# Redesigning a minibinder against a PepSY-like protein

The target is a PepSY-like domain-containing protein from Rikenellaceae.

Target sequence: MKKLFLFLAGTAMVAAVNAAPQKVDFDKLPKNSQEFIQKNFPKEKVKTVEMDREASWDKYTVFFNSGSQVSFEGGSGDCSQIIMENGSVPMTAIPAKIKAYVAGNYANQKIVMIQTTADGFKVGLSDKTTLEFDKEGDFTQATK

Starting binder sequence: SEEEYRRVLEQLIPEFRRAGSLNSFLFELRFEFFAQGFSRIENERFAEFAERFLRERGLLPPQ

This is the structural model for those sequences.
């Protein structure tokens, strides 16, 4: 078992009791979220969809039979997270500047995880490298 | 080990509260564990343990 050493930056706290996930039908996703799945993951089979009640709006996570998953913000319907268990994140789901940076600087790697954050994006590569980008899609930091 | 998971989760309760949901919390940790080389199976075990731990502490509603 690997040793776990975690240092997380403190942020302003909002005291809330987190909701447990609820299973919902795929058609409960925002329409643009449904279209995102159909466009970018046409060969994946949806296993379950979970809804998480959060303070501002609900969040949704689509779990595929493959073990891959995709999350969406309930308010906007925008994709916030993609985790691939096999293969890479579809190229059509990746912002162009991030795609270009990885192709230019990590040509032999695949993007297997991507998350939208408050400050931009986090990207996980097949060799376990984590890359960070700002909101404009410009590279800021690598961690291995 | 479950003792190690418990110690880590004790320290992360403030981060869980900030995340707003179990799935958001687990995804944030996925990048940390990814960097540490955790396998899919190890991530699944941690997620299962984390859910039970948080539920036992009253931080998630009962099933």
């Amino acid at each position: 078992m690997k040793k776990l050493f975690l240092f997380l930056a403190g942020t302003a706290m909002v005291a809330a009791v987190n909701a447990a996930p609820q299973k919902v039908d795929f058609d409960k996703l925002p329409k643009n979220s449904q279209e995102f799945i159909q466009k970018n993951f046409p060969k994946e089979k949806v296993k379950t969809v979970e809804m998480d009640r959060e303070a501002s709006w609900d969040k949704y996570t689509v779990f595929f039979n493959s073990g891959s998953q995709v999350s969406f913000e309930g308010g906007s319907g925008d994709c916030s997270q993609i985790i691939m268990e096999n293969g890479s994140v579809p190229m059509t789901a990746i912002p162009a500047k991030i795609k270009a940076y990885v192709a230019g600087n990590y040509a032999n790697q695949k993007i297997v995880m991507i998350q939208t954050t408050a400050d931009g994006f986090k990207v996980g590569l097949s060799d376990k490298t984590t890359l960070e980008f700002d909101k404009e899609g410009d590279f800021t930091q690598a961690t291995k | 080990s479950e003792e190690e998971y418990r110690r880590v989760l004790e320290q992360l309760i403030p981060e869980f509260r900030r995340a707003g949901s179990l799935n958001s919390f687990l995804f944030e940790l996925r990048f940390e564990f990814f960097a540490q080389g955790f396998s899919r199976i190890e991530n699944e075990r941690f997620a299962e343990f984390a859910e039970r731990f948080l539920r036992e502490r009253g931080l998630l509603p009962p099933q």

All structures and binding outcomes here are computed predictions, not laboratory measurements.

Trial 1. Phe16→Thr + Ser24→Glu + Phe31→Glu: keep or toss, binding-wise? The binder's Phe16 rests against target Asn18 and hydrogen-bonds to it through the backbone. Ser24 hydrogen-bonds to target Glu54, and Phe31 lies across target Met113, Gln115, Lys122, Val123 and Thr130. Prediction: toss; modelled binding worsens greatly. The variant cannot be placed reliably on the target. Glu24 may repel Glu54, and Glu31 may bury a charge, but no single swap can be blamed.

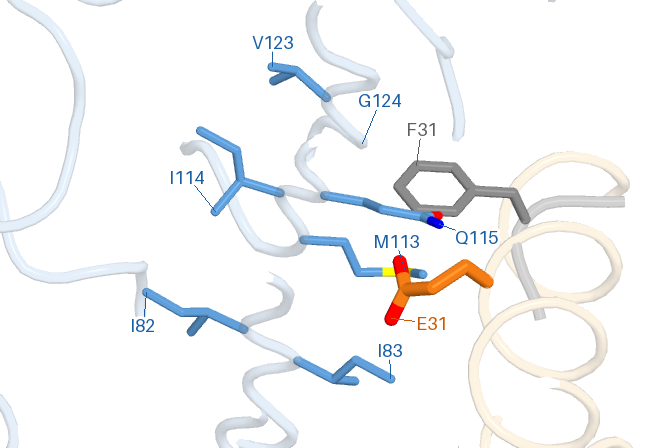
Phe31→Glu overlaid on the earlier pose near target Met113 and Gln115, with the old side chain gray, the new one orange and target residues blue. Here and below, any dashes link polar atoms that lie close in one sampled model; the text follows the consensus of the predictions, so the two can differ.

Trial 2. Is the Phe31→Trp + Ala35→Gln + Arg40→Val variant predicted to bind more tightly than the running best, still the starting design? Phe31 covers the target's Met113 patch, Ala35 grazes target Lys128 and Thr130, and Arg40 forms a salt bridge with target Glu85. Prediction: no, less tightly. Its contacts are too uncertain to read. Valine cannot form a salt bridge, which may contribute, as may the added bulk at positions 31 and 35.

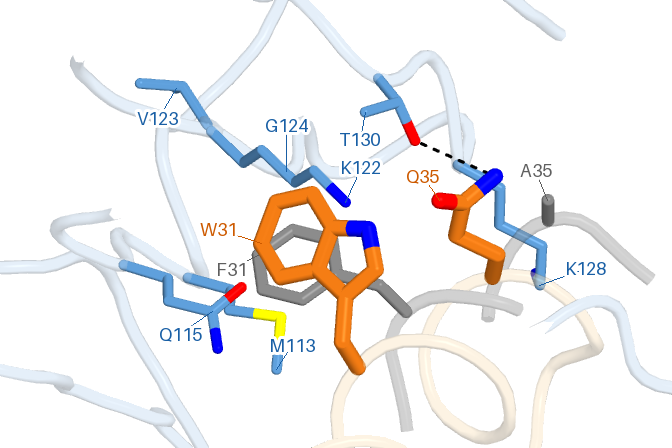
Phe31→Trp + Ala35→Gln beside target Met113, Lys128 and Thr130.

Trial 3. Is Arg30→Leu tolerated without loss of predicted affinity? Arg30, on the binder's second helix, leans on target Ile83 and forms a salt bridge with Glu85. Prediction: no, much of the computed affinity is lost. No dependable binding arrangement emerges. Leucine could offer Ile83 a nonpolar surface, so the likely loss is arginine's long reach and its positive charge beside Glu85.

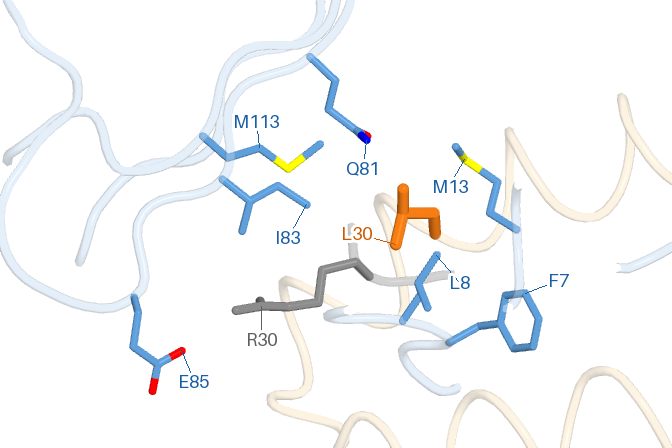
Arg30→Leu near target Ile83 and Glu85.

Trial 4. Is the Glu15→Phe + Ala19→Val + Phe27→Leu variant worth synthesizing, judging by its predicted binding? On the first helix, Glu15 contacts target Leu8, and Ala19 brushes target Asn18 and Glu54. On the second, Phe27 sits against target Gln81, Ile83 and Gln115. Prediction: no, it is expected to bind far worse. With its position on the target unresolved, the contacts cannot say which swap does the damage.

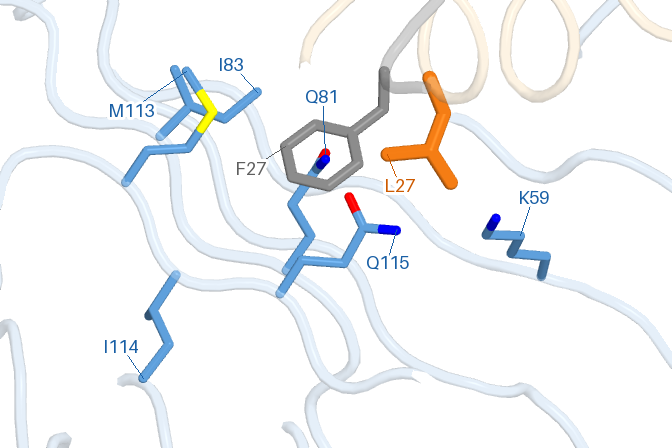
Phe27→Leu beside target Gln81, Ile83 and Gln115.

Trial 5. Does Glu4→Phe + Arg17→Val + Phe27→His hurt or help computed binding? Glu4 hydrogen-bonds to the backbone of target Leu4, Arg17 skims target Val14, Ala16 and Asn18, and Phe27 meets the target strands at Gln81, Ile83 and Gln115. Prediction: it hurts badly. The modelled complex is unreliable. Two charged helix residues become hydrophobic while a nonpolar ring becomes more polar, and these effects cannot be separated.

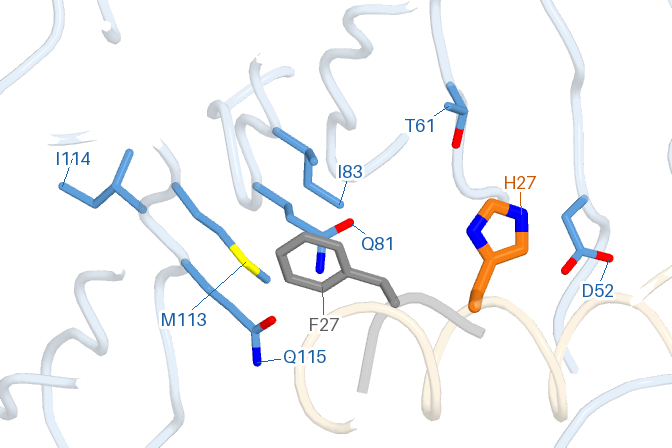
Phe27→His near target Thr61, Gln81 and Ile83.

Trial 6. Leu12→Arg: keep or toss? Leu12, on the binder's first helix, nestles against Leu6 and Leu8 in the target's hydrophobic N-terminal stretch. Prediction: keep; computed binding improves, and this becomes the running best. Arg12 finds no lasting partner on the target, while binder Glu4 and Val8 let go of target Leu4, and Glu15 leaves target Leu8. Lost contacts do not explain a gain, but they suggest that gripping this stretch is unnecessary.

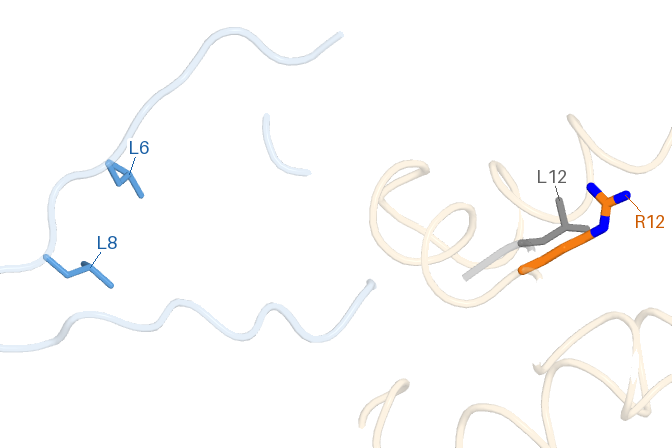
Leu12→Arg with target Leu6 and Leu8.

Trial 7. Is the Ser21→Asn + Phe31→Arg variant expected to bind more tightly than the running best? Ser21, in the loop before the second helix, fits against target Asp52 and Glu54 and hydrogen-bonds to the latter. Phe31 still covers the target's Met113 patch. Prediction: no, far less tightly. The variant has no clear placement. Arginine would bring a positive charge close to target Lys122, a plausible penalty, although Asn21 could also contribute.

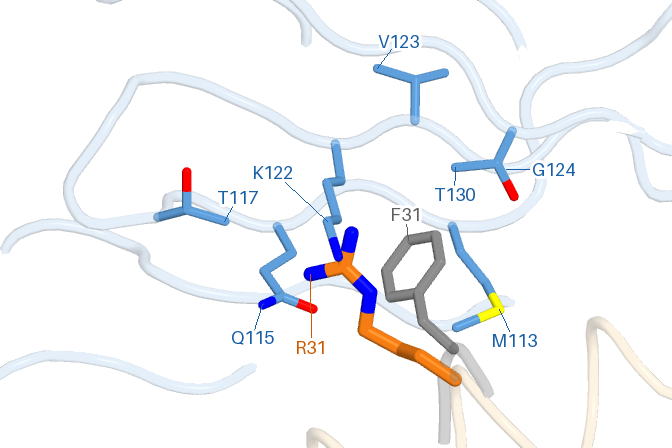
Phe31→Arg overlaid on the earlier pose, near target Met113 and Lys122.

Trial 8. Is Arg17→Asn tolerated without loss of modelled affinity? Arg17, on the first helix, makes only glancing contact with target Asn18. Prediction: yes, with expected affinity about unchanged. Asn17 meets Asn18 just as lightly, and binder Arg30 loses a contact with target Met113. Position 17 seems to contribute little with either side chain, and the running best retains arginine.

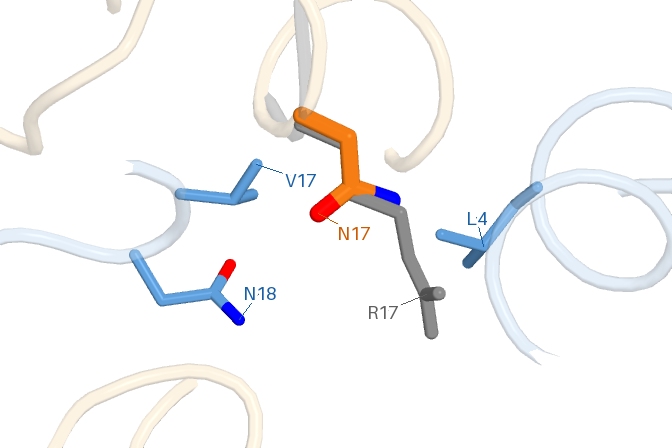
Arg17→Asn next to target Val17 and Asn18.

Trial 9. Is Ser21→Lys + Phe27→Ser worth making, going by its computed affinity? Ser21 sits by the target's acidic Asp52 and Glu54, while Phe27 now touches target Gln81 and Gln115. Prediction: no, it is expected to bind much worse. No trustworthy structure results. Lysine looks attractive beside two acids, but it may be too long for serine's place, and Ser27 gives up the ring's surface. Either could be responsible.

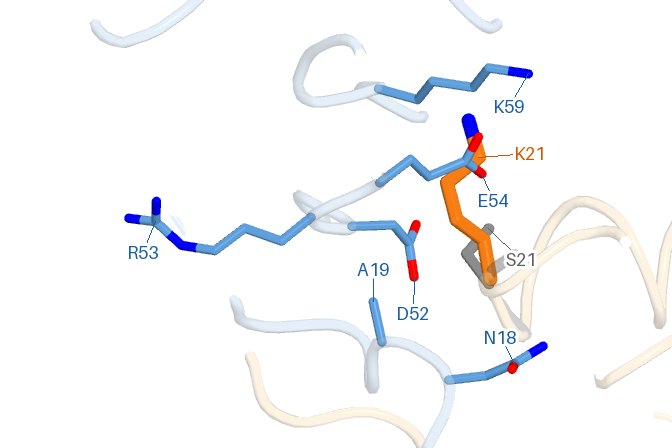
Ser21→Lys superimposed on the earlier pose, near target Asp52, Arg53 and Glu54.

Trial 10. Does Phe31→Arg alone hurt or help? The binder's ring lies on target Met113, Gln115, Lys122, Val123 and Thr130. Prediction: it hurts severely. The binder no longer has a well-defined place on the target. This patch probably favors a flat, nonpolar face over a flexible, charged one, especially beside Lys122. The swap is enough to account for the predicted loss in trial 7, so Asn21 remains unjudged.

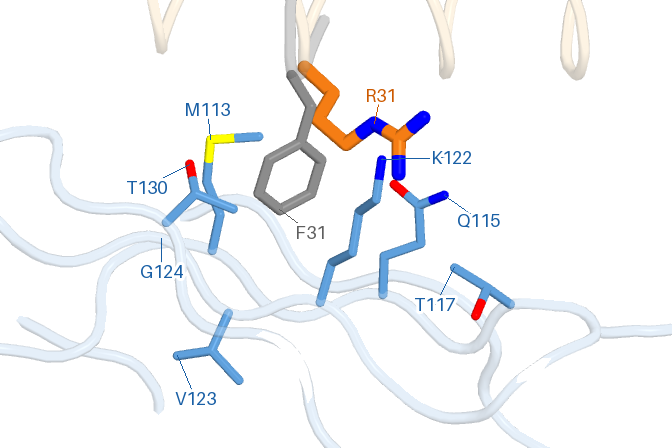
Phe31→Arg on the earlier pose, among target Gln115, Lys122 and Val123.

Trial 11. Phe27→Leu on its own: keep or toss? Phe27 reaches from the second helix to target Gln81 and Gln115. Prediction: either; modelled binding is about the same, and the running best stands. Leu27 holds on to Gln81 but not Gln115, so an aromatic ring appears dispensable here. That points toward Glu15→Phe or Ala19→Val in trial 4, although that variant also lacks Arg12.

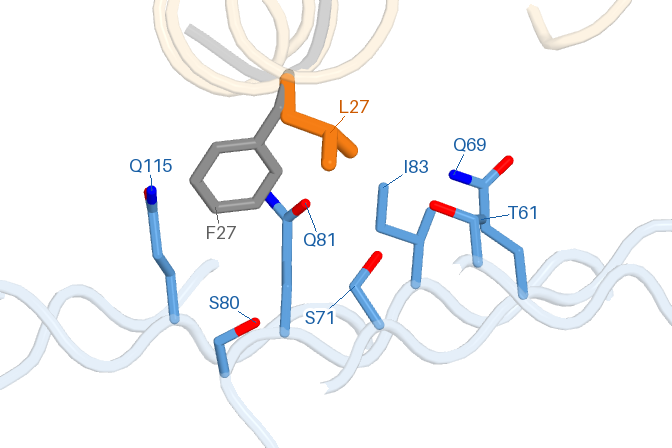
Phe27→Leu with target Gln69, Gln81 and Gln115.

Trial 12. Is Asn23→Arg + Phe27→Arg + Phe31→Arg predicted to give tighter binding than the running best? Along the second helix, Asn23 hydrogen-bonds to target Glu50 and Asp52, Phe27 meets target Gln81 and Gln115, and Phe31 covers the Met113 patch. Prediction: no, modelled binding is far weaker. The new contacts cannot be assigned. Since Arg31 is already damaging alone, this trial says little about the other two arginines.

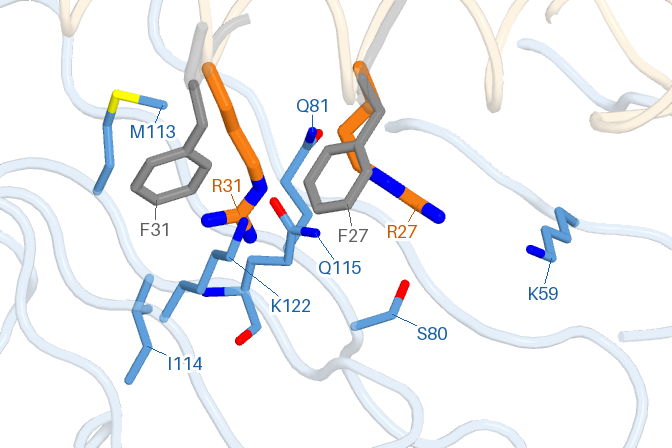
Phe27→Arg + Phe31→Arg overlaid on the earlier pose, near target Gln81, Met113 and Lys122.

Trial 13. Is Phe16→Tyr + Phe31→Trp tolerated without loss of predicted affinity? Phe16 lies against target Asn18 with a backbone hydrogen bond, and Phe31 spans target Met113, Gln115, Lys122, Val123 and Thr130. Prediction: yes, and computed affinity even improves greatly, so both swaps enter the running best. Tyr16 preserves the Asn18 contacts. The binder shifts, with Trp31 touching target Ile83, Val112, Met113, Gly124 and Lys128 and hydrogen-bonding to Thr130. Binder Phe27 gains target Ile82, Ile83 and Met113, while Arg30 leaves Met113 and Phe34 leaves Val112 and Met113. Tryptophan's larger ring and NH group may suit this new seating. Yet Trp31 also appears in the poorer variant of trial 2, and neither swap is tested alone.

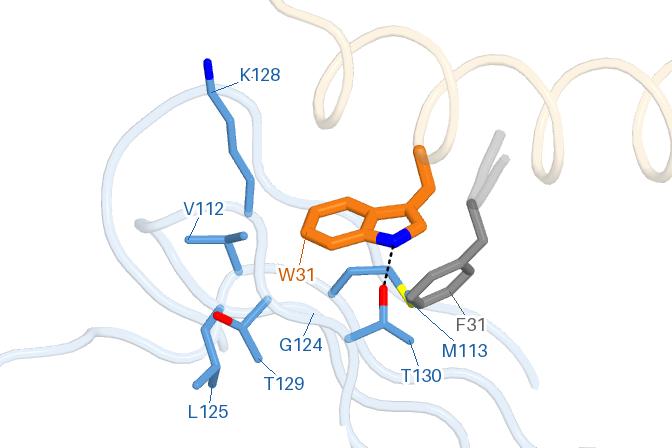
Phe31→Trp beside target Val112, Met113, Lys128 and Thr130.

Trial 14. Is Ser21→Arg + Leu60→Phe + Pro62→Ala worth synthesizing, on the basis of its modelled binding? Ser21 touches target Asp52 and hydrogen-bonds to Glu54. In the binder's tail, Leu60 contacts target Ala20, and Pro62 has no consistent partner. Prediction: no, its expected binding is far worse. How it would dock is unclear. Every variant that enlarges Ser21 fares poorly, which suggests a need for a small hydrogen-bonding residue, but each carries other swaps too.

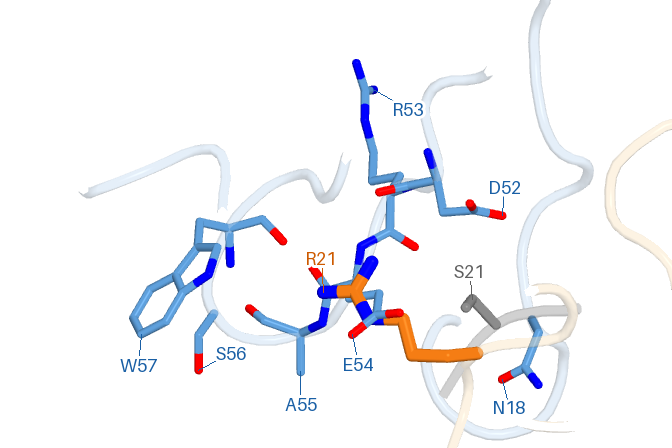
Ser21→Arg superimposed on the earlier pose, beside target Asp52, Arg53 and Glu54.

Trial 15. Does Phe27→Asn + Trp31→Phe + Phe34→Val hurt or help? Phe27 now contacts target Gln81, Ile82, Ile83, Met113 and Gln115. Trp31 rests by Met113 and hydrogen-bonds to target Thr130, and Phe34 touches target Lys128. Prediction: it helps, and all three swaps are carried forward. Asn27 hydrogen-bonds to target Thr61, Gln69 and Ser71, and through its backbone to Gln81. Phe31 settles on target Met113, Ile114, Gln115, Lys122 and Val123, with Val34 also against Met113. Binder Asn23 adds contacts with target Pro21 and Asp52, and Arg30 with Gln69, although Glu28 loses a salt bridge to target Lys122 and Pro61 leaves target Ala19. An amide both donates and accepts hydrogen bonds, so Asn27 plausibly suits these polar strands, but the gain belongs to the combination.

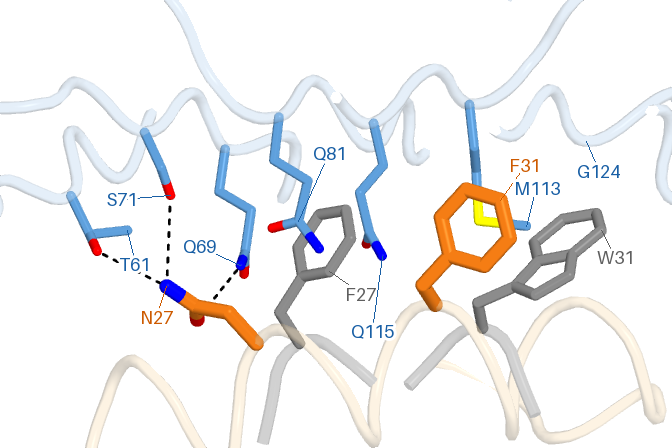
Phe27→Asn + Trp31→Phe with target Thr61, Gln69, Ser71 and Met113.

Trial 16. Phe31→Leu: keep or toss? The restored ring lies over target Met113, Ile114, Gln115, Lys122 and Val123. Prediction: toss; expected binding worsens sharply. The variant finds no convincing fit. Leucine is hydrophobic too, so that property alone seems insufficient. Its smaller, branched side chain probably cannot cover these strands as a flat ring does.

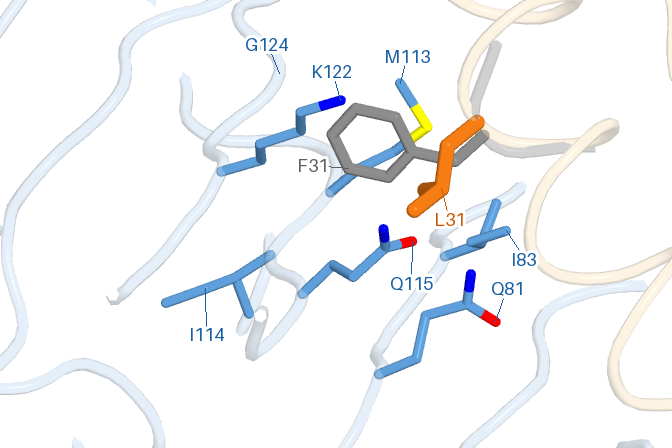
Phe31→Leu on the earlier pose, near target Met113, Ile114 and Gln115.

The overall best is the design from trial 15, which is predicted to bind far better than the start and has a confidently modelled interface. It carries Leu12→Arg + Phe16→Tyr + Phe27→Asn + Phe34→Val, with position 31 back at phenylalanine.

Final binder sequence: SEEEYRRVLEQRIPEYRRAGSLNSFLNELRFEFVAQGFSRIENERFAEFAERFLRERGLLPPQ

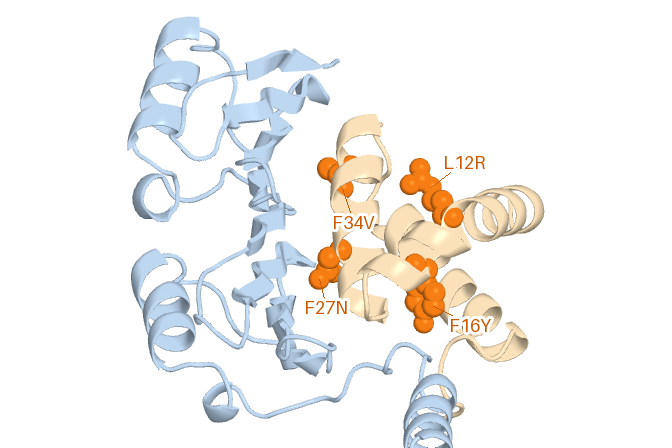
The final complex, with the target pale blue, the binder pale orange and side chains that differ from the start as orange spheres.

The predictions favor a binder whose second helix carries the interface across the target's strands. The clearest preferences are an aromatic ring at position 31, over target Met113, and arginine at position 30, reaching target Glu85. Position 27 accepts leucine in place of phenylalanine, but the best combination uses asparagine to engage target Thr61, Gln69 and Ser71, alongside a compact, nonpolar Val34.

The favored design also keeps small polar residues at positions 21, 23 and 24, facing the target's acidic Glu50, Asp52 and Glu54, and an aromatic residue at 16 beside target Asn18, though none of these is tested alone. Arginine is preferred to leucine at position 12, even at the expense of contacts with the target's hydrophobic N-terminus. The predictions argue against leucine at 30, against leucine or arginine at 31 and, more tentatively, against larger side chains at 21.